# Sequence variants of a minibinder against a DUF5675 family protein from Fibrobacter

Target sequence: MKFKRIHINIERKIFLPDRTIGWMKISREYLDTDLKTWRSREYDPQGHFVCYTMEPTVRTGPKVPGKTAIPAGTYQCIITHSKRFQRPLPLILNVPGFAGVRIHGGNRPEDTQGCILAAFKHDEKSNIIYQNATSKVIEYMTEDYNEATLTIINKR

Starting binder sequence: MTLEEALRLLERQGFDPEIYRGFRKARRELVRLIEAGDAEAAEKIYRRLRRYNRKDRAWLAKQ

Computed backbone of the complex, before any changes:
Amino acid sequence: MKFKRIHINIERKIFLPDRTIGWMKISREYLDTDLKTWRSREYDPQGHFVCYTMEPTVRTGPKVPGKTAIPAGTYQCIITHSKRFQRPLPLILNVPGFAGVRIHGGNRPEDTQGCILAAFKHDEKSNIIYQNATSKVIEYMTEDYNEATLTIINKR
Amino acid sequence: MTLEEALRLLERQGFDPEIYRGFRKARRELVRLIEAGDAEAAEKIYRRLRRYNRKDRAWLAKQ
């Protein structure tokens, strides 16, 4: 195994009026120089579970700035320094109608401001997430030169 | 934000965007060479990709 690509897969599972809770799975593809093929070592094709996510609510009507989840679909992510958070964070590219969408830490819907929160734990009664998982996501992305594909699916 | 806009941001943050562009070009060439069965040339490109990874990690560590 010689070369890796990183795929982040978010399955949105809980749809609430002010938030969307999802599962983030991460898969790796390997380019095998001897076999001329991309291979996966993941048991699940979408990868293994890494953390929970929280986004704003998914809307079918007009966007509400800072309170609307980005469209489901496939995006490219890279790491850039966030002036707001004073650290490197994933940045999601080419989101139609949105700017500056990142993956970062947070616990509650108010923390999203249109972004994707990542945390290792989810309290099912309150639908709060906790134990910031952002550094783990970045660790995976460094395996693919600070980038990843991101696929978001609505799993109603 | 587009990739080119994000690369301009990275440049302002001290990351040479030509390293990123060189990496992406090398990745495409690696895939082509492996599919063509040219393992020796593919190995040379793979070594170049590893140098880019070290630079990326060094930049990340400074942020």

None of these binders was made or assayed; all structures and binding effects are computed predictions.

## 1. Position 6

When isoleucine in place of Ala6 was introduced into the starting binder, predicted binding declined sharply. This first-helix alanine had grazed target Ile78, Thr80, Leu91 and Leu93. The variant had no reliable pose, perhaps because the branched side chain needed more room.

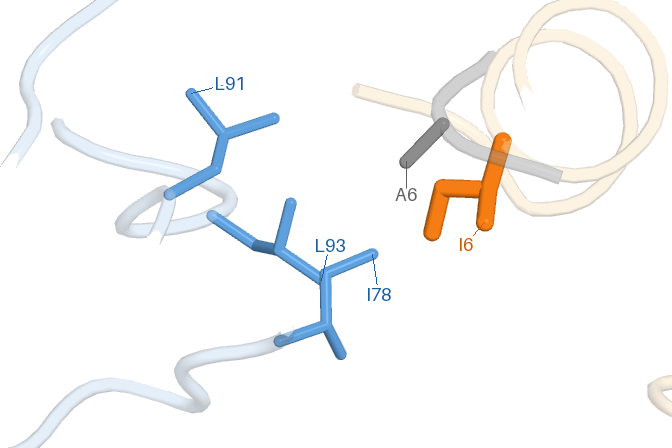
Isoleucine (orange) in place of Ala6 (gray), with target Ile78, Leu91 and Leu93 (blue). In every panel, a dashed line is a polar contact in that particular model; a bond that most other predictions lack is treated as absent in the text.

## 2. Position 52

Our calculations indicated that leucine in place of Tyr52 strongly disfavored complex formation. The binder could no longer be placed with confidence. The tyrosine, in the third helix, had only brushed target Tyr145, too little to explain the loss.

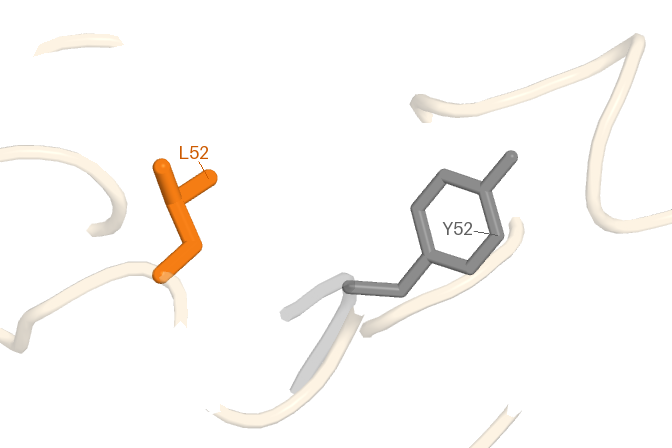
Leucine in place of Tyr52, overlaid on the earlier pose, with no target residue near enough to draw.

## 3. Positions 23, 34, 53 and 56

With leucine in place of Phe23, Ile34 and Asn53, and glutamate in place of Asp56, predicted association deteriorated greatly. Binder Phe23 had lain against target Phe3, Ile34 against target Leu31 and Lys36, and the residues at 23, 53 and 56 had all touched target Tyr145. No dependable pose emerged, and disruption around that tyrosine was one possible cause.

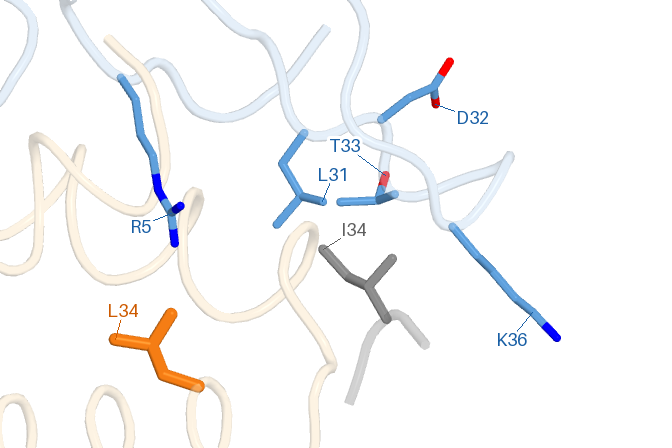
Leucine in place of Ile34, overlaid on the earlier pose, near target Leu31, Thr33 and Lys36.

## 4. Positions 3, 9, 10 and 13

In the variant with isoleucine in place of Leu3, phenylalanine in place of Leu9, glutamate in place of Leu10 and serine in place of Gln13, predicted recognition was much poorer. These first-helix residues had covered target Leu93, Thr80 and His81. The pose became uncertain; a charge at the nonpolar position 10 may have contributed.

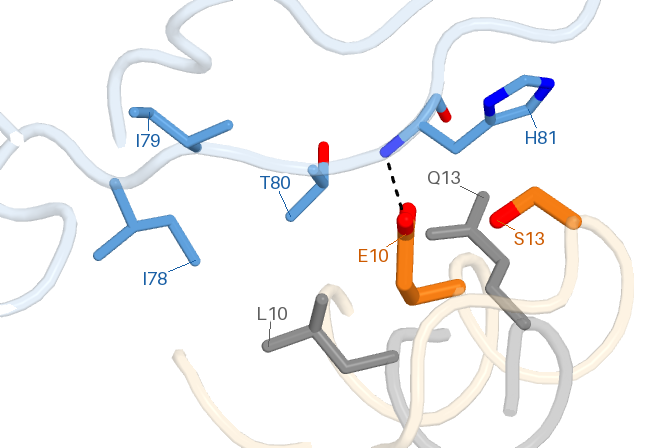
Glutamate in place of Leu10 and serine in place of Gln13, near target Thr80 and His81.

## 5. Position 20

Compared with the incumbent, still the starting binder, the variant with tryptophan in place of Tyr20 was predicted to bind more weakly. This second-helix tyrosine had rested on target Ile78 and hydrogen-bonded to target Glu147. Tryptophan is larger and lacks the hydroxyl, which might explain why no convincing pose was found.

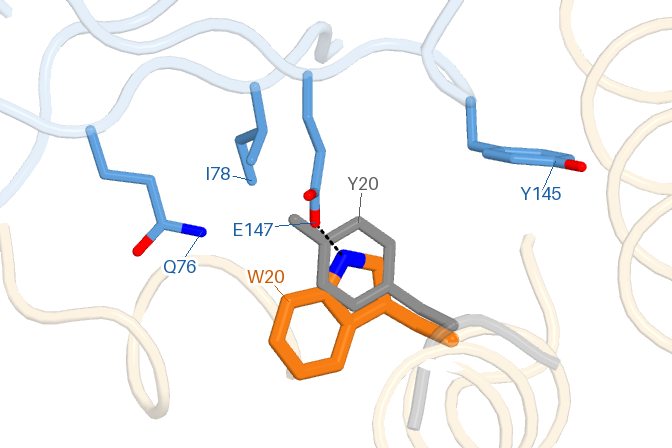
Tryptophan in place of Tyr20, near target Gln76, Ile78 and Glu147.

## 6. Position 50

When methionine in place of Arg50 was modeled, the complex was severely destabilized. Its geometry was left unresolved. The arginine's marginal contact with target Tyr145 did not account for this, although the change also removed a positive charge from the third helix.

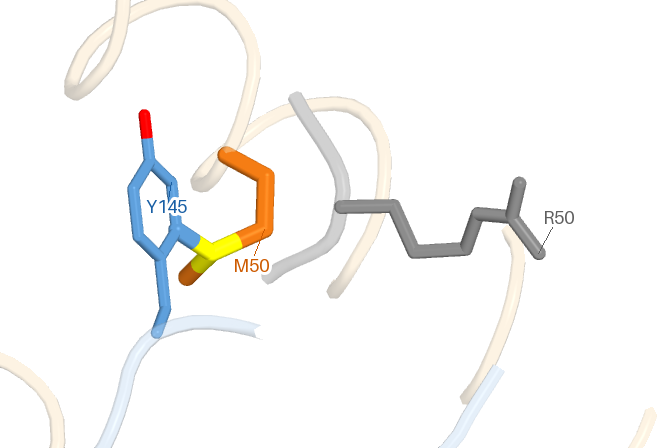
Methionine in place of Arg50, near target Tyr145.

## 7. Positions 24, 30 and 50

When glutamine in place of Arg24, isoleucine in place of Leu30 and lysine in place of Arg50 were introduced, predicted binding improved. Binder position 24 traded a salt bridge to target Glu147 for a hydrogen bond, Ile30 eased away from target Leu31, and Lys50 kept its charge without lasting contact. Binder Tyr20 left target Ile78 and gained a hydrogen bond to target Gln76. The contacts gave no clear reason for the gain, and the three changes entered the incumbent together.

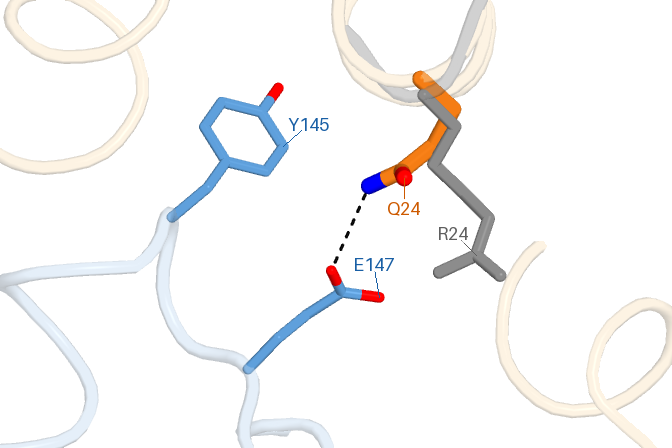
Glutamine in place of Arg24, near target Tyr145 and Glu147.

## 8. Positions 27, 34 and 46

Our calculations indicated that threonine in place of Arg27, serine in place of Ile34 and methionine in place of Tyr46 heavily disfavored the complex. Binder Arg27 had formed salt bridges with target Asp144 and Glu147, Ile34 had met target Leu31, Thr33 and Lys36, and Tyr46 had covered the target's N-terminus. The smaller replacements probably could not sustain these contacts, and the pose was indeterminate.

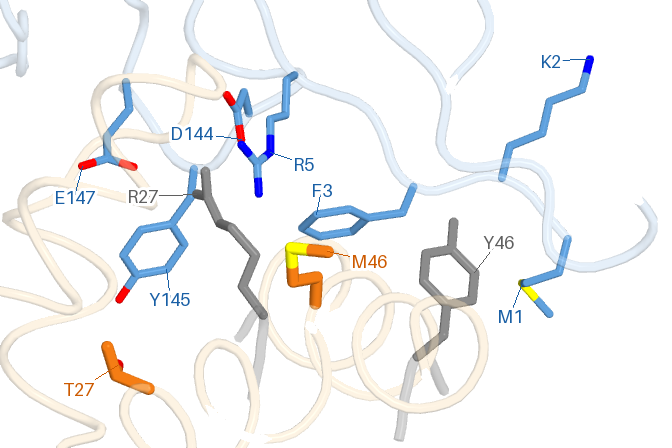
Threonine in place of Arg27 and methionine in place of Tyr46, overlaid on the earlier pose, near target Lys2, Phe3, Asp144 and Glu147.

## 9. Positions 3, 19 and 46

With tyrosine in place of Leu3, aspartate in place of Ile19 and alanine in place of Tyr46, predicted association worsened markedly. Binder Leu3 had contacted target Leu93, and the Ile19 backbone had hydrogen-bonded to target Tyr145. No trustworthy pose remained, possibly in part because alanine could not replace the ring lying over target Met1, Lys2 and Phe3.

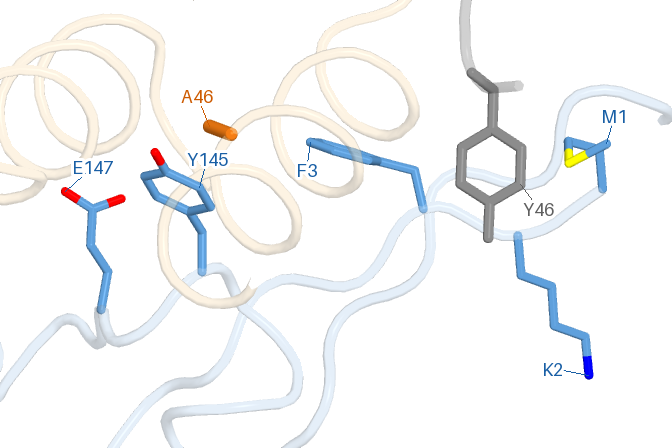
Alanine in place of Tyr46, overlaid on the earlier pose, near target Met1, Lys2 and Phe3.

## 10. Positions 9, 30, 56 and 59

In the variant with valine in place of Leu9 and Ile30, asparagine in place of Asp56 and phenylalanine in place of Trp59, computed recognition was far poorer. Binder Leu9 and Trp59 had both leaned on target Thr80, Ile30 had skimmed target Leu31, and Asp56 had hydrogen-bonded to target Asn146. Shrinking three hydrophobic side chains may have loosened the fit, but the pose was too uncertain to tell.

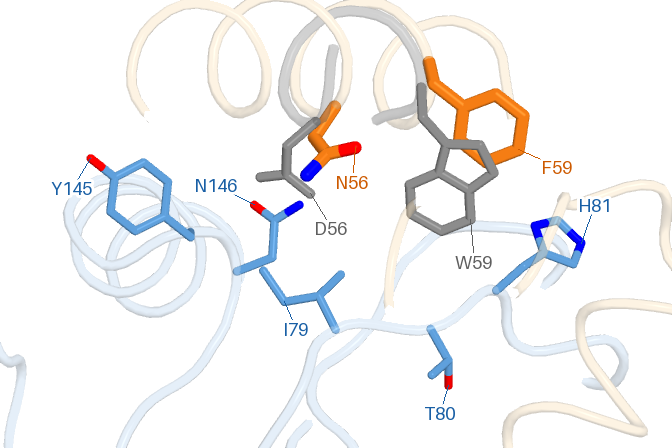
Asparagine in place of Asp56 and phenylalanine in place of Trp59, near target Thr80, Tyr145 and Asn146.

## 11. Positions 10, 49 and 56

Relative to the incumbent, the variant with valine in place of Leu10, glutamate in place of Leu49 and alanine in place of Asp56 was expected to bind far more weakly. The original residues had contacted target Thr80, Phe3, and Tyr145 with Asn146, respectively. No clear pose was obtained; a carboxylate facing the nonpolar ring of target Phe3 was a plausible liability.

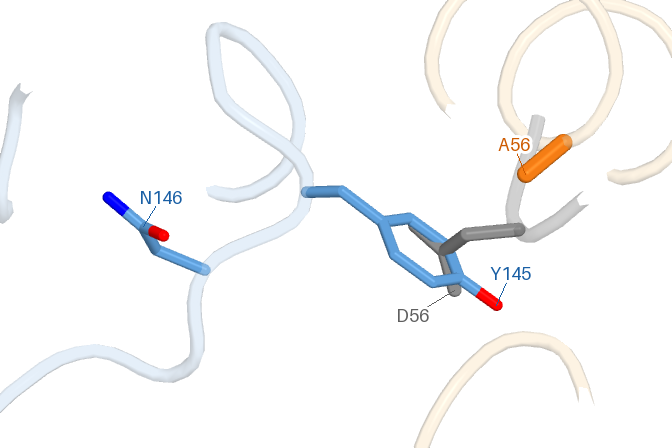
Alanine in place of Asp56, near target Tyr145 and Asn146.

## 12. Position 13

When aspartate in place of Gln13 was modeled, the complex was greatly destabilized. The glutamine had lain against target His81 and hydrogen-bonded to its backbone. Aspartate is shorter and has no side-chain donor, so this incumbent may have needed that bond to hold a defined pose.

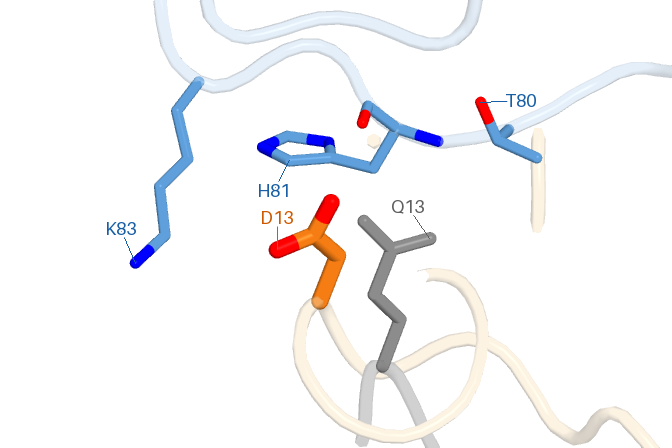
Aspartate in place of Gln13, near target Thr80, His81 and Lys83.

## 13. Position 13

When serine in place of Gln13 was introduced, predicted binding fell steeply. The pose was again unreliable. Serine can donate a hydrogen bond but probably could not reach the backbone of target His81, suggesting that length mattered in this background.

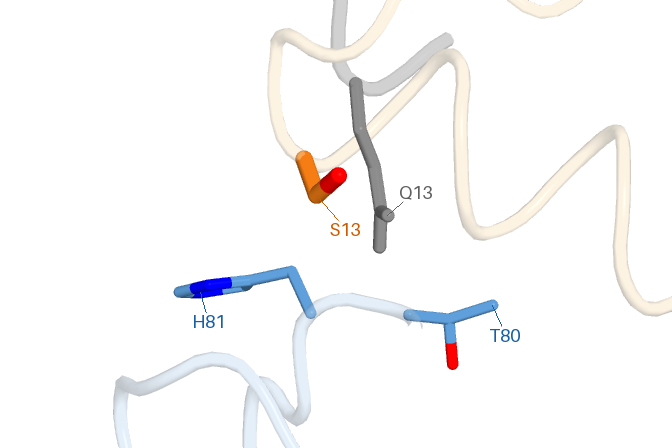
Serine in place of Gln13, near target Thr80 and His81.

## 14. Positions 13, 23, 34 and 56

Our calculations indicated that aspartate in place of Gln13, glutamine in place of Phe23, histidine in place of Ile34 and phenylalanine in place of Asp56 favored complex formation. Binder His34 kept the isoleucine's packing and added hydrogen bonds to the backbone of target Lys36 and Thr37. Binder Phe56 gave up a hydrogen bond to target Asn146 but reached target Ile79 and Thr142, a suitable setting for a nonpolar ring. Binder Gln23 lost the contact with target Phe3.

Binder Asp13 still touched target His81, while neighboring Arg12 took over the bond to its backbone. This may explain why a change that was costly alone was tolerated here. All four changes passed into the incumbent, with none individually credited.

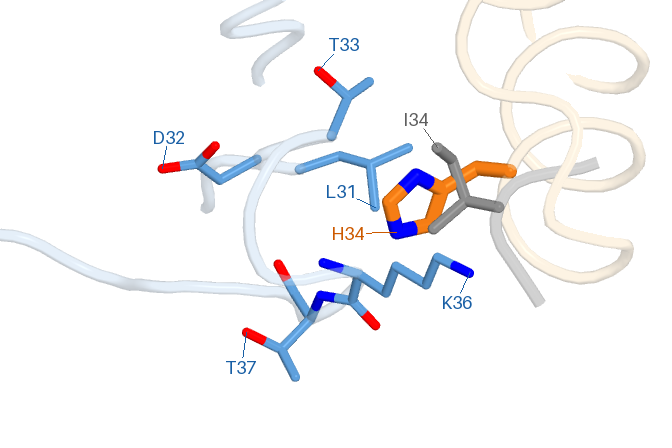
Histidine in place of Ile34, near target Leu31, Thr33, Lys36 and Thr37.

## 15. Positions 9, 43 and 49

With glutamate in place of Leu9, serine in place of Glu43 and methionine in place of Leu49, modeled association deteriorated. Binder Glu9 remained peripheral, Ser43 lost target Met1, and Met49 kept target Phe3 but not Tyr145. Binder Arg12 also lost its bond to target His81. These losses apparently outweighed new hydrogen bonds from binder Tyr46 and Asn53 to the target backbone.

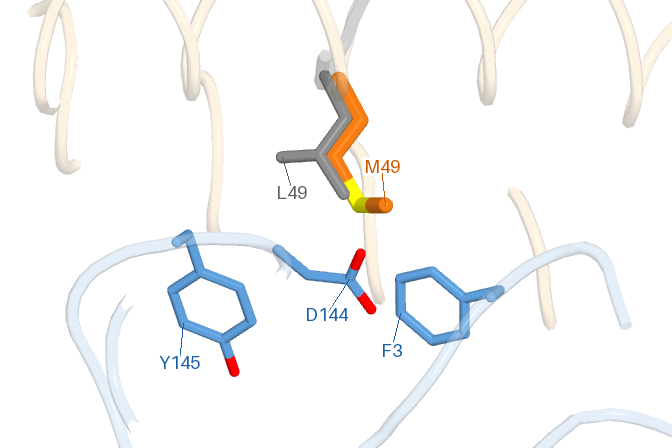
Methionine in place of Leu49, near target Phe3, Asp144 and Tyr145.

## 16. Positions 10, 12 and 27

In the variant with phenylalanine in place of Leu10, alanine in place of Arg12 and tyrosine in place of Arg27, predicted recognition was much poorer. The new rings at 10 and 27 reached further, to target Ile78 and Ile79 and to target Trp38, respectively, and the pose shifted. Extra packing seemingly did not repay the loss of the arginines' hydrogen bond to target His81 and salt bridge to target Glu147.

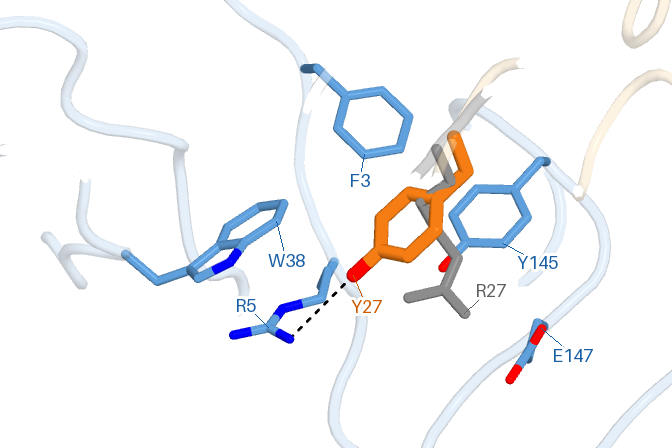
Tyrosine in place of Arg27, near target Phe3, Arg5, Trp38 and Glu147.

## 17. Position 35

Against the incumbent, the variant with glutamine in place of Glu35 was predicted to bind more tightly. This second-helix position went from no persistent contact to a light touch on target Lys36, while binder His34 lost its bonds to the backbone of target Lys36 and Thr37. The contacts did not explain the benefit of removing the charge. The change was carried forward.

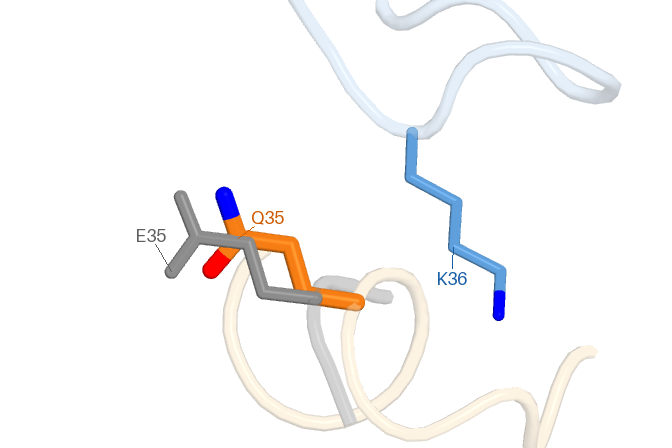
Glutamine in place of Glu35, near target Lys36.

## 18. Positions 1, 27 and 60

When phenylalanine in place of Met1 and Leu60 and histidine in place of Arg27 were modeled, the complex was strongly destabilized. Binder Phe1 added contact with target Gly100, and Phe60 with target Ile79 and Ile138. Binder His27 reached target Trp38 but lost the salt bridge to target Glu147. As in variant 16, broader packing appeared not to compensate.

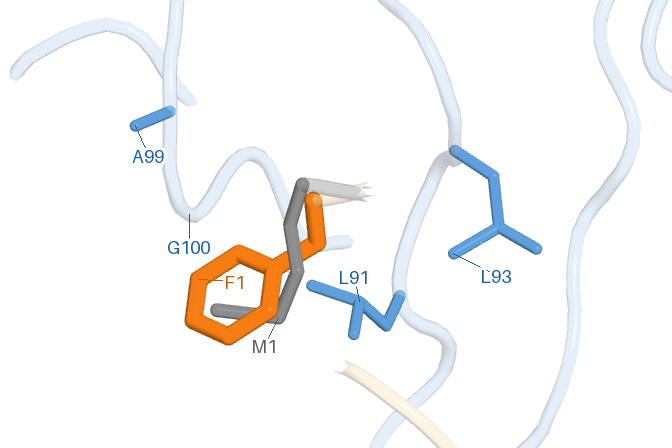
Phenylalanine in place of binder Met1, near target Leu91, Leu93 and Gly100.

## 19. Position 46

When leucine in place of Tyr46 was introduced, predicted binding dropped substantially. Leucine retained target Met1 and Phe3 but lost contact with target Lys2 and the hydrogen bond to target Asp144. Together with variants 8 and 9, this suggested that the site needed tyrosine's broad ring and hydroxyl.

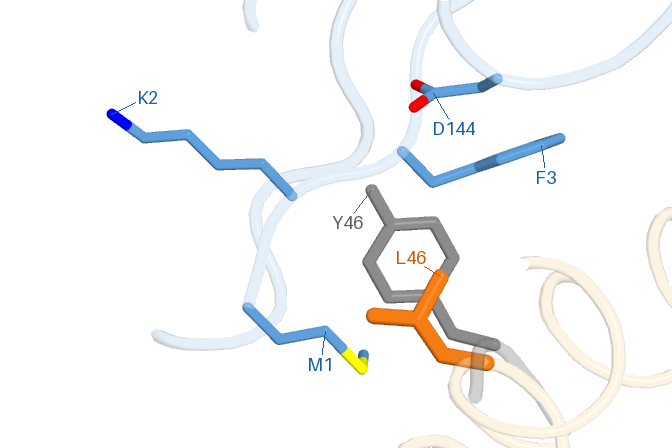
Leucine in place of Tyr46, near target Met1, Lys2, Phe3 and Asp144.

## Final design and target preferences

Variant 17 was the best overall, with a confidently modeled interface and far better predicted binding than the start. It carried Asp13, Gln23, Gln24, Ile30, His34, Gln35, Lys50 and Phe56.

Final binder sequence: MTLEEALRLLERDGFDPEIYRGQQKARREIVRLHQAGDAEAAEKIYRRLKRYNRKFRAWLAKQ

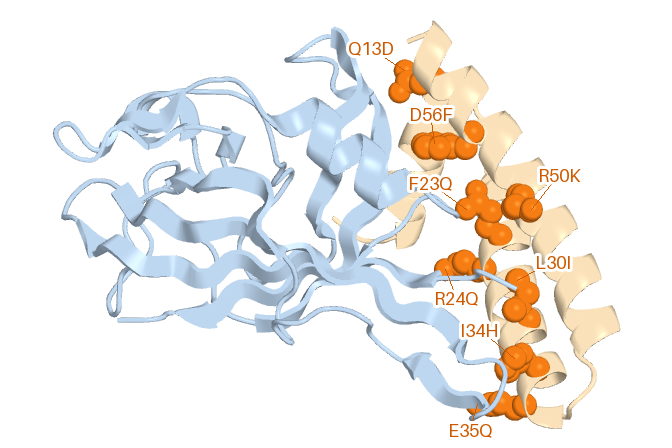
The final complex, with the target pale blue, the binder pale orange and changed side chains as orange spheres.

The predictions favored a first helix with small Ala6 against target Ile78, leucines at 3, 9 and 10 over target Leu93 and Thr80, and, apparently, a long polar residue at 12 or 13 near target His81. In the second helix they favored Tyr20 bonding to target Gln76 and Glu147, Arg27 pairing with that glutamate, and neutral Gln35. In the third they favored Tyr46 across the target's N-terminus and Asp144, and Leu49 against target Phe3 and Tyr145. Binder His34 beside target Leu31 and Phe56 beside target Ile79 were supported only in combination, as was the retention of Arg27 and the leucines.

Single changes argued against isoleucine at binder position 6, tryptophan at 20, leucine at 46 or 52, methionine at 50, and shortening Gln13 without accompanying changes. Variants that gained aromatic packing while sacrificing the salt bridge to target Glu147 were also predicted to bind poorly.